Biochemist: The target is an integron gene cassette protein from Rhodococcus: MSTTATEIATWMTDIITTEHKVTQTDMVDAIEAKFGPEWTYVNDNDHVSIDRAVLREFRKAHRGGVKWDREDRAWYVDDTAAAEGTDSETTGN

The starting design is an 88-residue minibinder: QSQMEAQLDYVYDQYNELQYQGMAPNDPDMDKFTDILYDLFDLEYAIEEAEADPAASAAKLKRLKRRFRRLYKRIMKILKKLKKKLAQ

Backbone model:
């Protein structure tokens, strides 16, 4: 059974929505623990980064409801952006 | 605010604006934009580390900054393509 980039990206979006703010370091640790180290890598700057396919699917999954804080190097939920850019596709959820 | 910080603020604002204006999520230029955007954020972090590190060489800092400039030029070209698609 294989894990997909979409599965990880959806899970990332869910965690950030639940926790409201998650640092990149904490997200890397969580991905490695749940899905394995093949979904992260050490880049040319000696930083552990998330697989590119996952990051592309992550953008598509949150559709602008998740923002990046450059100073904290963290993703966070922006309730204003989510309300502005999303038509609800599920009623009552 | 440094020039690098202003450039990152701009491309990040444009990234959000493209999504708000309904840029097709599977557009391959959006994938390229996303890849380079994350690379630029990581380079900013690496540059800040090098600036704070008394052991970091001037040559390392110059290489990182040159790489940032090259990627910034590339993301700006992709941004132009994406804006043209939205204007159609």
């Amino acid at each position: 059974m294989s894990t997909t980039a979409t599965e990880i990206a959806t899970w990332m979006t869910d965690i950030i929505t639940t926790e409201h703010k998650v640092t990149q370091t904490d997200m890397v640790d969580a991905i490695e623990a749940k899905f394995g180290p093949e979904w992260t890598y050490v880049n040319d700057n000696d930083h552990v980064s998330i697989d590119r396919a996952v990051l592309r699917e992550f953008r598509k999954a949150h559709r602008g409801g998740v923002k990046w804080d450059r100073e904290d190097r963290a993703w966070y939920v922006d309730d204003t952006a989510a309300a502005e850019g999303t038509d609800s596709e599920t009623t009552g959820n | 605010q440094s020039q690098m910080e202003a450039q990152l603020d701009y491309v990040y604002d444009q990234y959000n604006e493209l999504q708000y204006q309904g840029m097709a999520p599977n557009d391959p230029d959006m994938d390229k934009f996303t890849d380079i955007l994350y690379d630029l954020f990581d380079l900013e972090y690496a540059i800040e580390e090098a600036e704070a590190d008394p052991a970091a060489s001037a040559a390392k800092l110059k290489r990182l900054k040159r790489r940032f400039r090259r990627l910034y030029k590339r993301i700006m070209k992709i941004l132009k393509k994406l804006k043209k698609k939205l204007a159609q």

What does the site look like?

Structural biologist: It is rich in positive charge. A target helix presents R52, R56, R59 and K60 alongside L55, the strands contribute H47, W68, R73 and W75, and loops add N45 and R70. The binder meets them mainly with its first two helices and the connecting loop. Every structure and outcome here reflects a model's prediction, not a laboratory measurement. Each trial makes one substitution in the template, the best design so far, and is judged against it.

Biochemist: Is binding impaired by D31Q?

Structural biologist: Yes, it's predicted to be severely impaired. Binder D31, in helix 2, lies against target R56 and forms salt bridges with R59 and K60. Glutamine can hydrogen-bond but has no charge to offer this cluster, which may be why no reliable binding arrangement emerges.

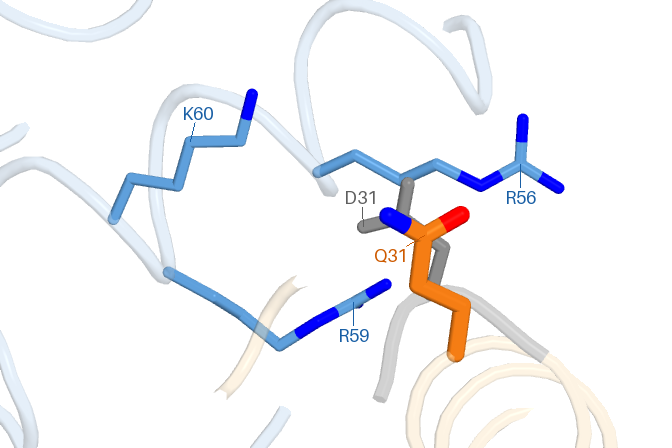
D31Q beside target R56, R59 and K60, with the old side chain gray, the new one orange and target residues blue. The close-ups each come from a single predicted structure, whose polar contacts are dashed; some don't hold up in repeat predictions, and the text doesn't count them.

Biochemist: How's binding affected by Y38W?

Structural biologist: Positively, in the prediction. The helix 2 tyrosine rests on target L55, whereas tryptophan reaches target W68 and W75. Its larger ring system probably covers this hydrophobic patch more fully. Y38W enters the template.

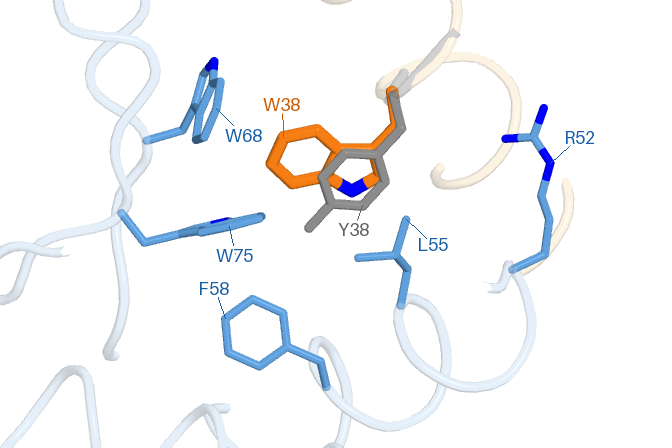
Y38W with target R52, L55, F58, W68 and W75.

Biochemist: Would you categorise D42P as affinity-enhancing, affinity-reducing or affinity-neutral?

Structural biologist: Strongly affinity-reducing, as modelled. Binder D42 hydrogen-bonds to target N43, N45 and H47, and also leans on that histidine. With proline, the binder can't be placed with confidence. Proline lacks those bonding groups and may also distort helix 2.

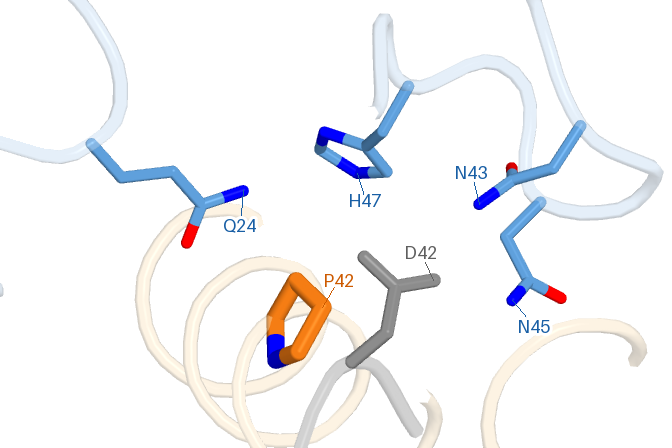
D42P with target Q24, N43, N45 and H47.

Biochemist: Does Y45H reduce binding to the target?

Structural biologist: Yes, it sharply reduces predicted binding. Binder Y45, further along helix 2, nestles against target H47 and R73. The shorter histidine may fit them poorly, but the variant's position is too uncertain to show what changes.

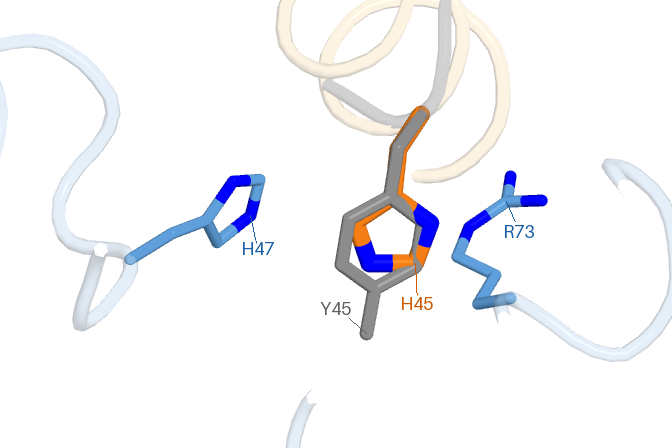
Y45H laid onto the earlier design's pose, with target H47 and R73.

Biochemist: Assume D31E is introduced. Is binding predicted to drop?

Structural biologist: Yes, it's predicted to drop steeply. Glutamate keeps the charge that pairs with target R59 and K60, yet gives no dependable complex. I infer that reach matters too, since an extra methylene could push the carboxylate out of place.

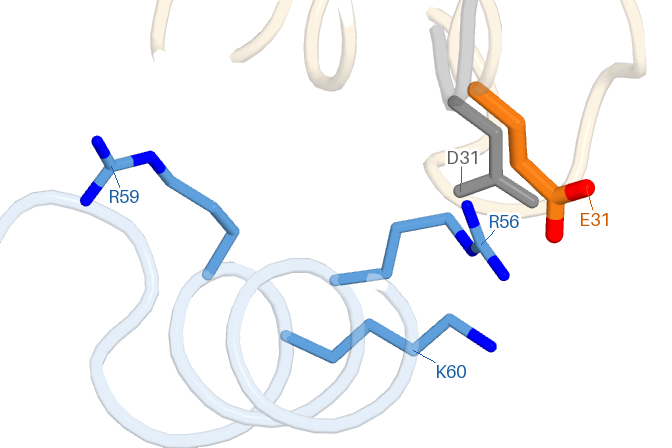
D31E with target R56, R59 and K60.

Biochemist: Is binding impaired by A24D?

Structural biologist: Not at all; it's predicted to be enhanced. Neither residue at this binder loop position keeps a steady contact with the target. Elsewhere, binder E5 gains a salt bridge to target R70, and binder N26 loses its hydrogen bond to target K60. Extra negative charge may suit the basic surface, though no direct contact explains the gain. A24D joins Y38W in the template.

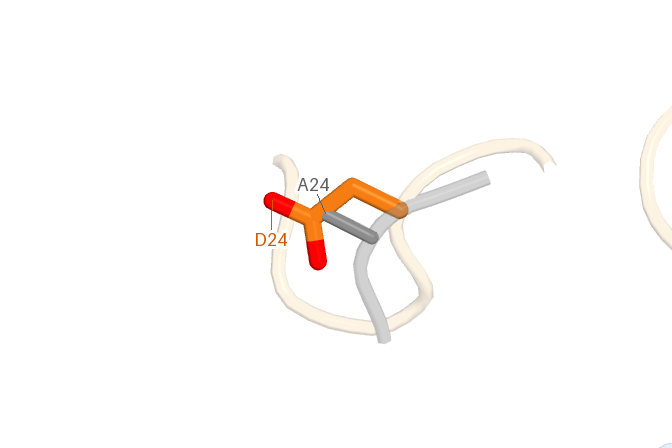
A24D, with no target residue close enough to draw.

Biochemist: How's binding affected by D39W?

Structural biologist: Negatively, as computed. Binder D39 in helix 2 forms a salt bridge with target R52. Tryptophan merely lies against that arginine, and a backbone hydrogen bond between binder D35 and target R52 also disappears. Added bulk seems a poor exchange for charge pairing here.

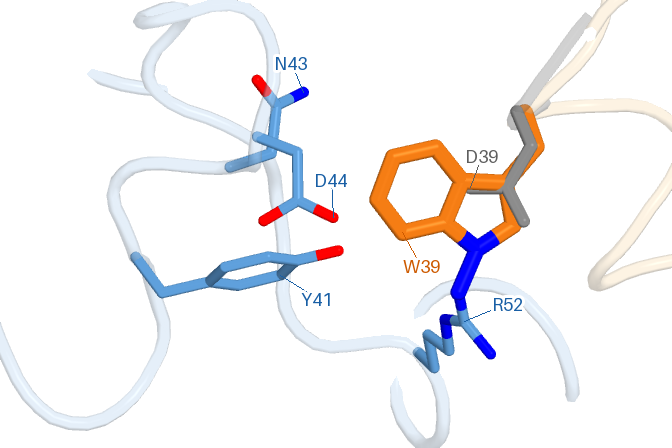
D39W with target Y41, N43, D44 and R52.

Biochemist: How would you categorise P25D?

Structural biologist: Roughly affinity-neutral in the prediction. The binder's loop proline hydrogen-bonds through its backbone to target R59. Aspartate keeps that bond, adds salt bridges to target R59 and R63, and touches K60. Exposed salt bridges often yield little, and losing proline's rigidity may offset them. The template keeps P25.

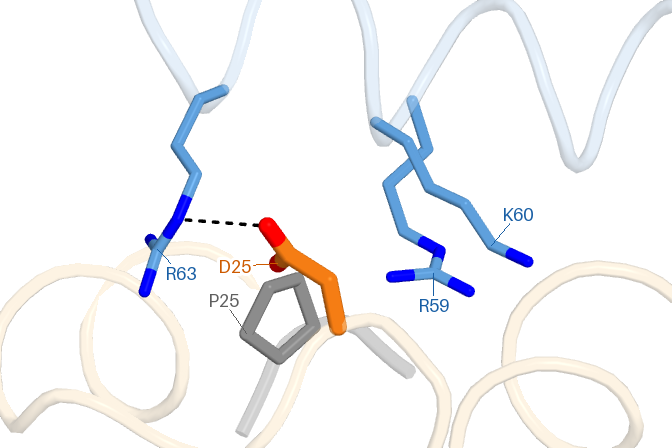
P25D with target R59, K60 and R63.

Biochemist: Does D9L reduce binding?

Structural biologist: Yes, the expected reduction is large. Binder D9, in helix 1, makes a salt bridge with target R70. Leucine can't supply that pairing, and the variant has no convincing docked position. The aspartate probably helps secure helix 1 against this target loop.

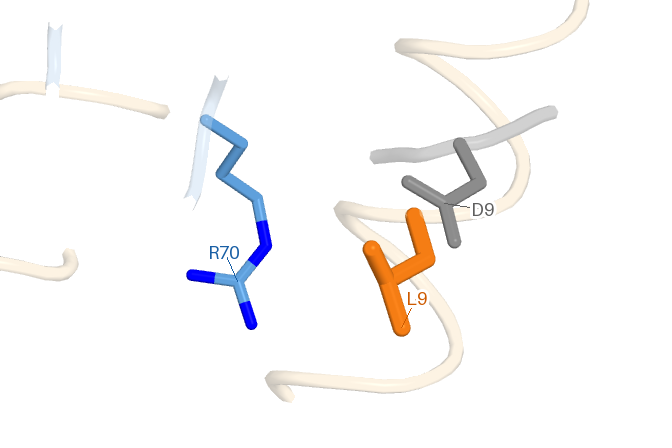
D9L with target R70.

Biochemist: Suppose D35Q is introduced. Is binding predicted to drop?

Structural biologist: Yes, predicted to drop. Binder D35 in helix 2 has a salt bridge to target R56 and a backbone hydrogen bond with R52, while glutamine only rests against R52. Binder N26 regains its hydrogen bond to target K60, but binder D31 loses its bridge to that lysine. Target R59 also loses packing from binder M30 and a hydrogen bond from binder T34, so the neighbouring network appears to loosen.

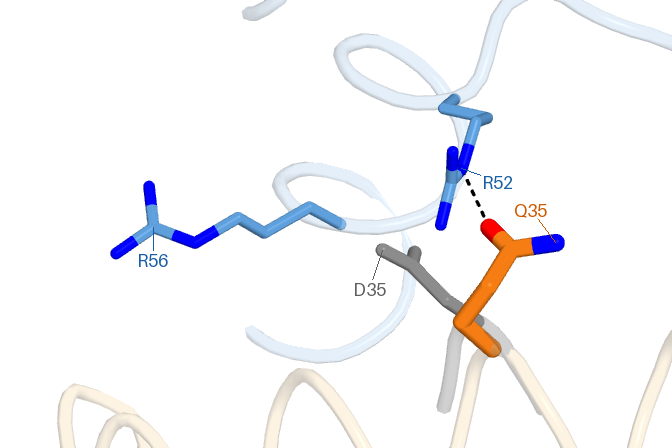
D35Q with target R52 and R56.

Biochemist: Is binding impaired by D42N?

Structural biologist: Yes, badly, according to the prediction. Asparagine is nearly the size of aspartate, yet no trustworthy complex results. It removes the charge and replaces an acceptor oxygen with a donor group. That suggests the network with target N43, N45 and H47 needs the carboxylate itself.

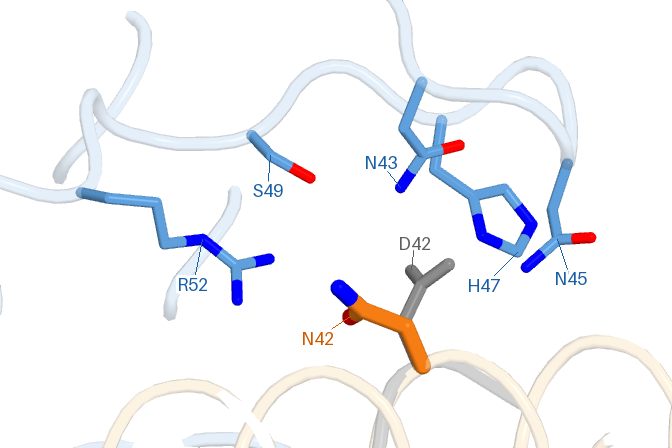
D42N laid onto the earlier design's pose, with target N43, N45, H47, S49 and R52.

Biochemist: Does D31Q reduce binding now that the template carries Y38W and A24D?

Structural biologist: Yes, predicted binding again falls a long way. The template's D31 still bridges target R59 and K60, and glutamine again leaves the binder's placement uncertain. The gains elsewhere apparently can't compensate.

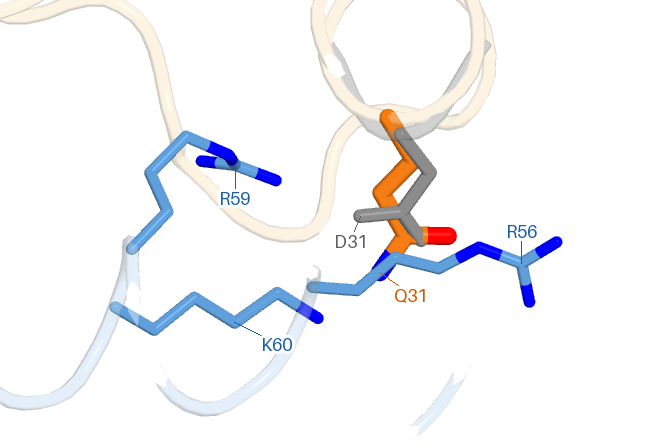
D31Q laid onto the earlier design's pose, with target R56, R59 and K60.

Biochemist: How would you categorise D31G?

Structural biologist: Strongly affinity-reducing, as computed. Glycine has no side chain to lie along target R56 or pair with R59 and K60, and no reliable arrangement is found. Its flexibility may also weaken helix 2. With glutamine and glutamate, it points to a need for both aspartate's charge and its length.

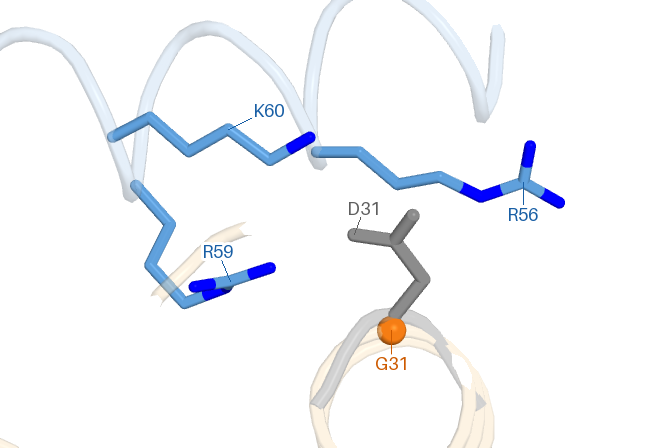
D31G laid onto the earlier design's pose, with target R56, R59 and K60.

Biochemist: Does W38F reduce binding?

Structural biologist: Yes, it reduces modelled binding. In the current template, binder W38 touches target L55, W68 and W75. Phenylalanine keeps L55 and W75 but loses W68. As with tyrosine, a single ring seems too small to span the patch.

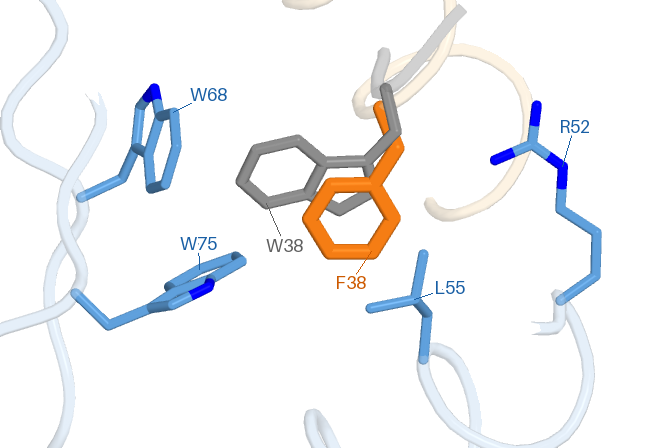
W38F with target R52, L55, W68 and W75.

Biochemist: Assume Y45Q is introduced. Is binding predicted to drop?

Structural biologist: No, it's predicted to rise. Glutamine preserves tyrosine's packing against target H47 and R73 and adds a hydrogen bond to R73. Binder F41 also gains a backbone hydrogen bond to that arginine, although the one between binder D35 and target R52 goes. A flexible amide may fit here better than either ring. Y45Q is carried into the template.

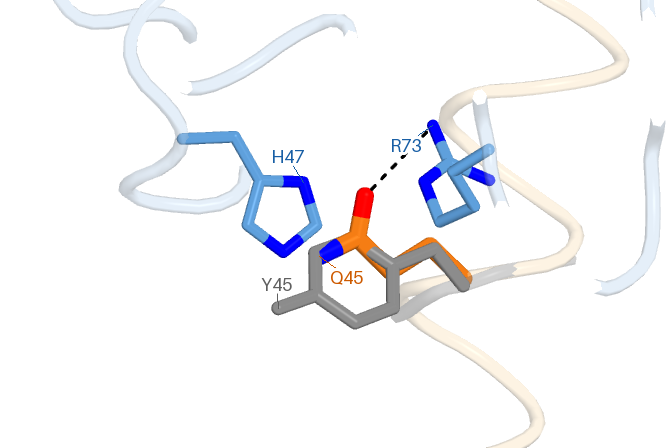
Y45Q with target H47 and R73.

Biochemist: Is binding impaired by Q45N?

Structural biologist: Yes, it's predicted to be impaired. Asparagine retains the packing against target H47 and R73 and the hydrogen bond to R73, and even adds one to H47. The contacts alone don't explain the loss; perhaps the shorter side chain makes them with poorer geometry.

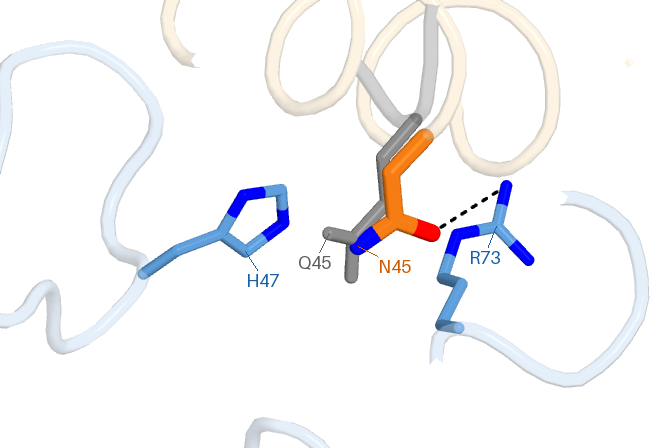
Q45N with target H47 and R73.

Biochemist: How's binding affected by N16W?

Structural biologist: Very negatively, in the prediction. Binder N16 in helix 1 only grazes target K67, whereas tryptophan presses against target H62, G64 and K67. The broader contact doesn't account for the outcome, though a bulky ring could disturb how helix 1 sits.

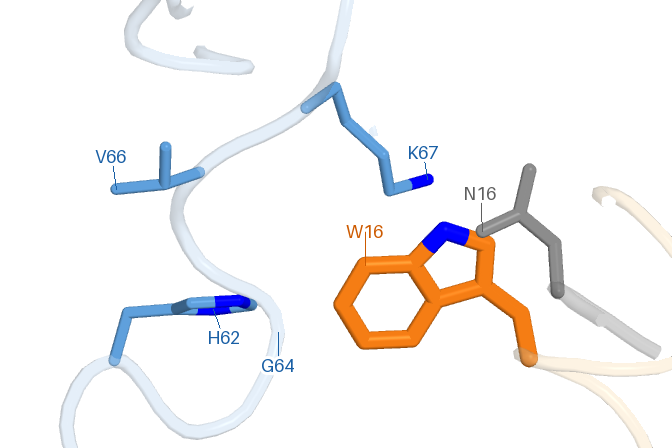
N16W with target H62, G64, V66 and K67.

Biochemist: Which design comes out best overall?

Structural biologist: The one carrying A24D/Y38W/Y45Q, which ranks far above the start and has a confidently predicted interface. Its sequence is: QSQMEAQLDYVYDQYNELQYQGMDPNDPDMDKFTDILWDLFDLEQAIEEAEADPAASAAKLKRLKRRFRRLYKRIMKILKKLKKKLAQ

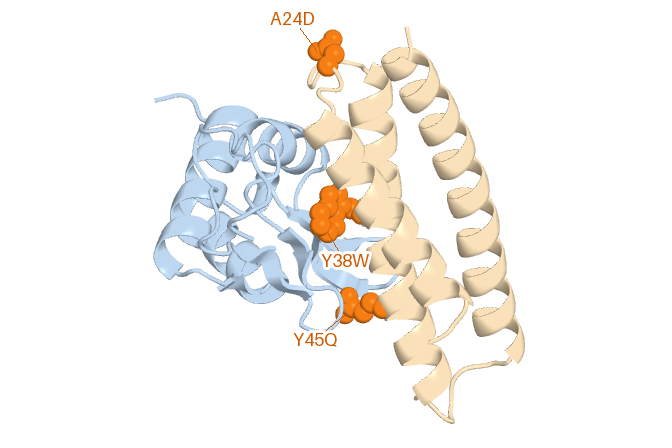
The final complex, with the target pale blue, the binder pale orange and the A24D/Y38W/Y45Q side chains as orange spheres.

Biochemist: So what does this target want from a binder?

Structural biologist: The predictions favor well-placed acidic side chains around a large aromatic one. On the binder, that means D31 for target R59 and K60, D35 for target R56, D39 for target R52, and D9 for target R70, with binder D42 serving target N43, N45 and H47. Tryptophan at binder position 38 covers target L55, W68 and W75, and glutamine at 45 suits target H47 and R73. Aspartate is also favored at binder position 24, without a steady contact, but makes little difference at 25.

The predictions argue against neutralising those interface aspartates, lengthening binder D31, or putting proline at 42 or glycine at 31. They also disfavor a smaller ring at 38, histidine or asparagine at 45, and tryptophan at 16. Matching charge, reach and shape appears to count for more than simply adding contacts.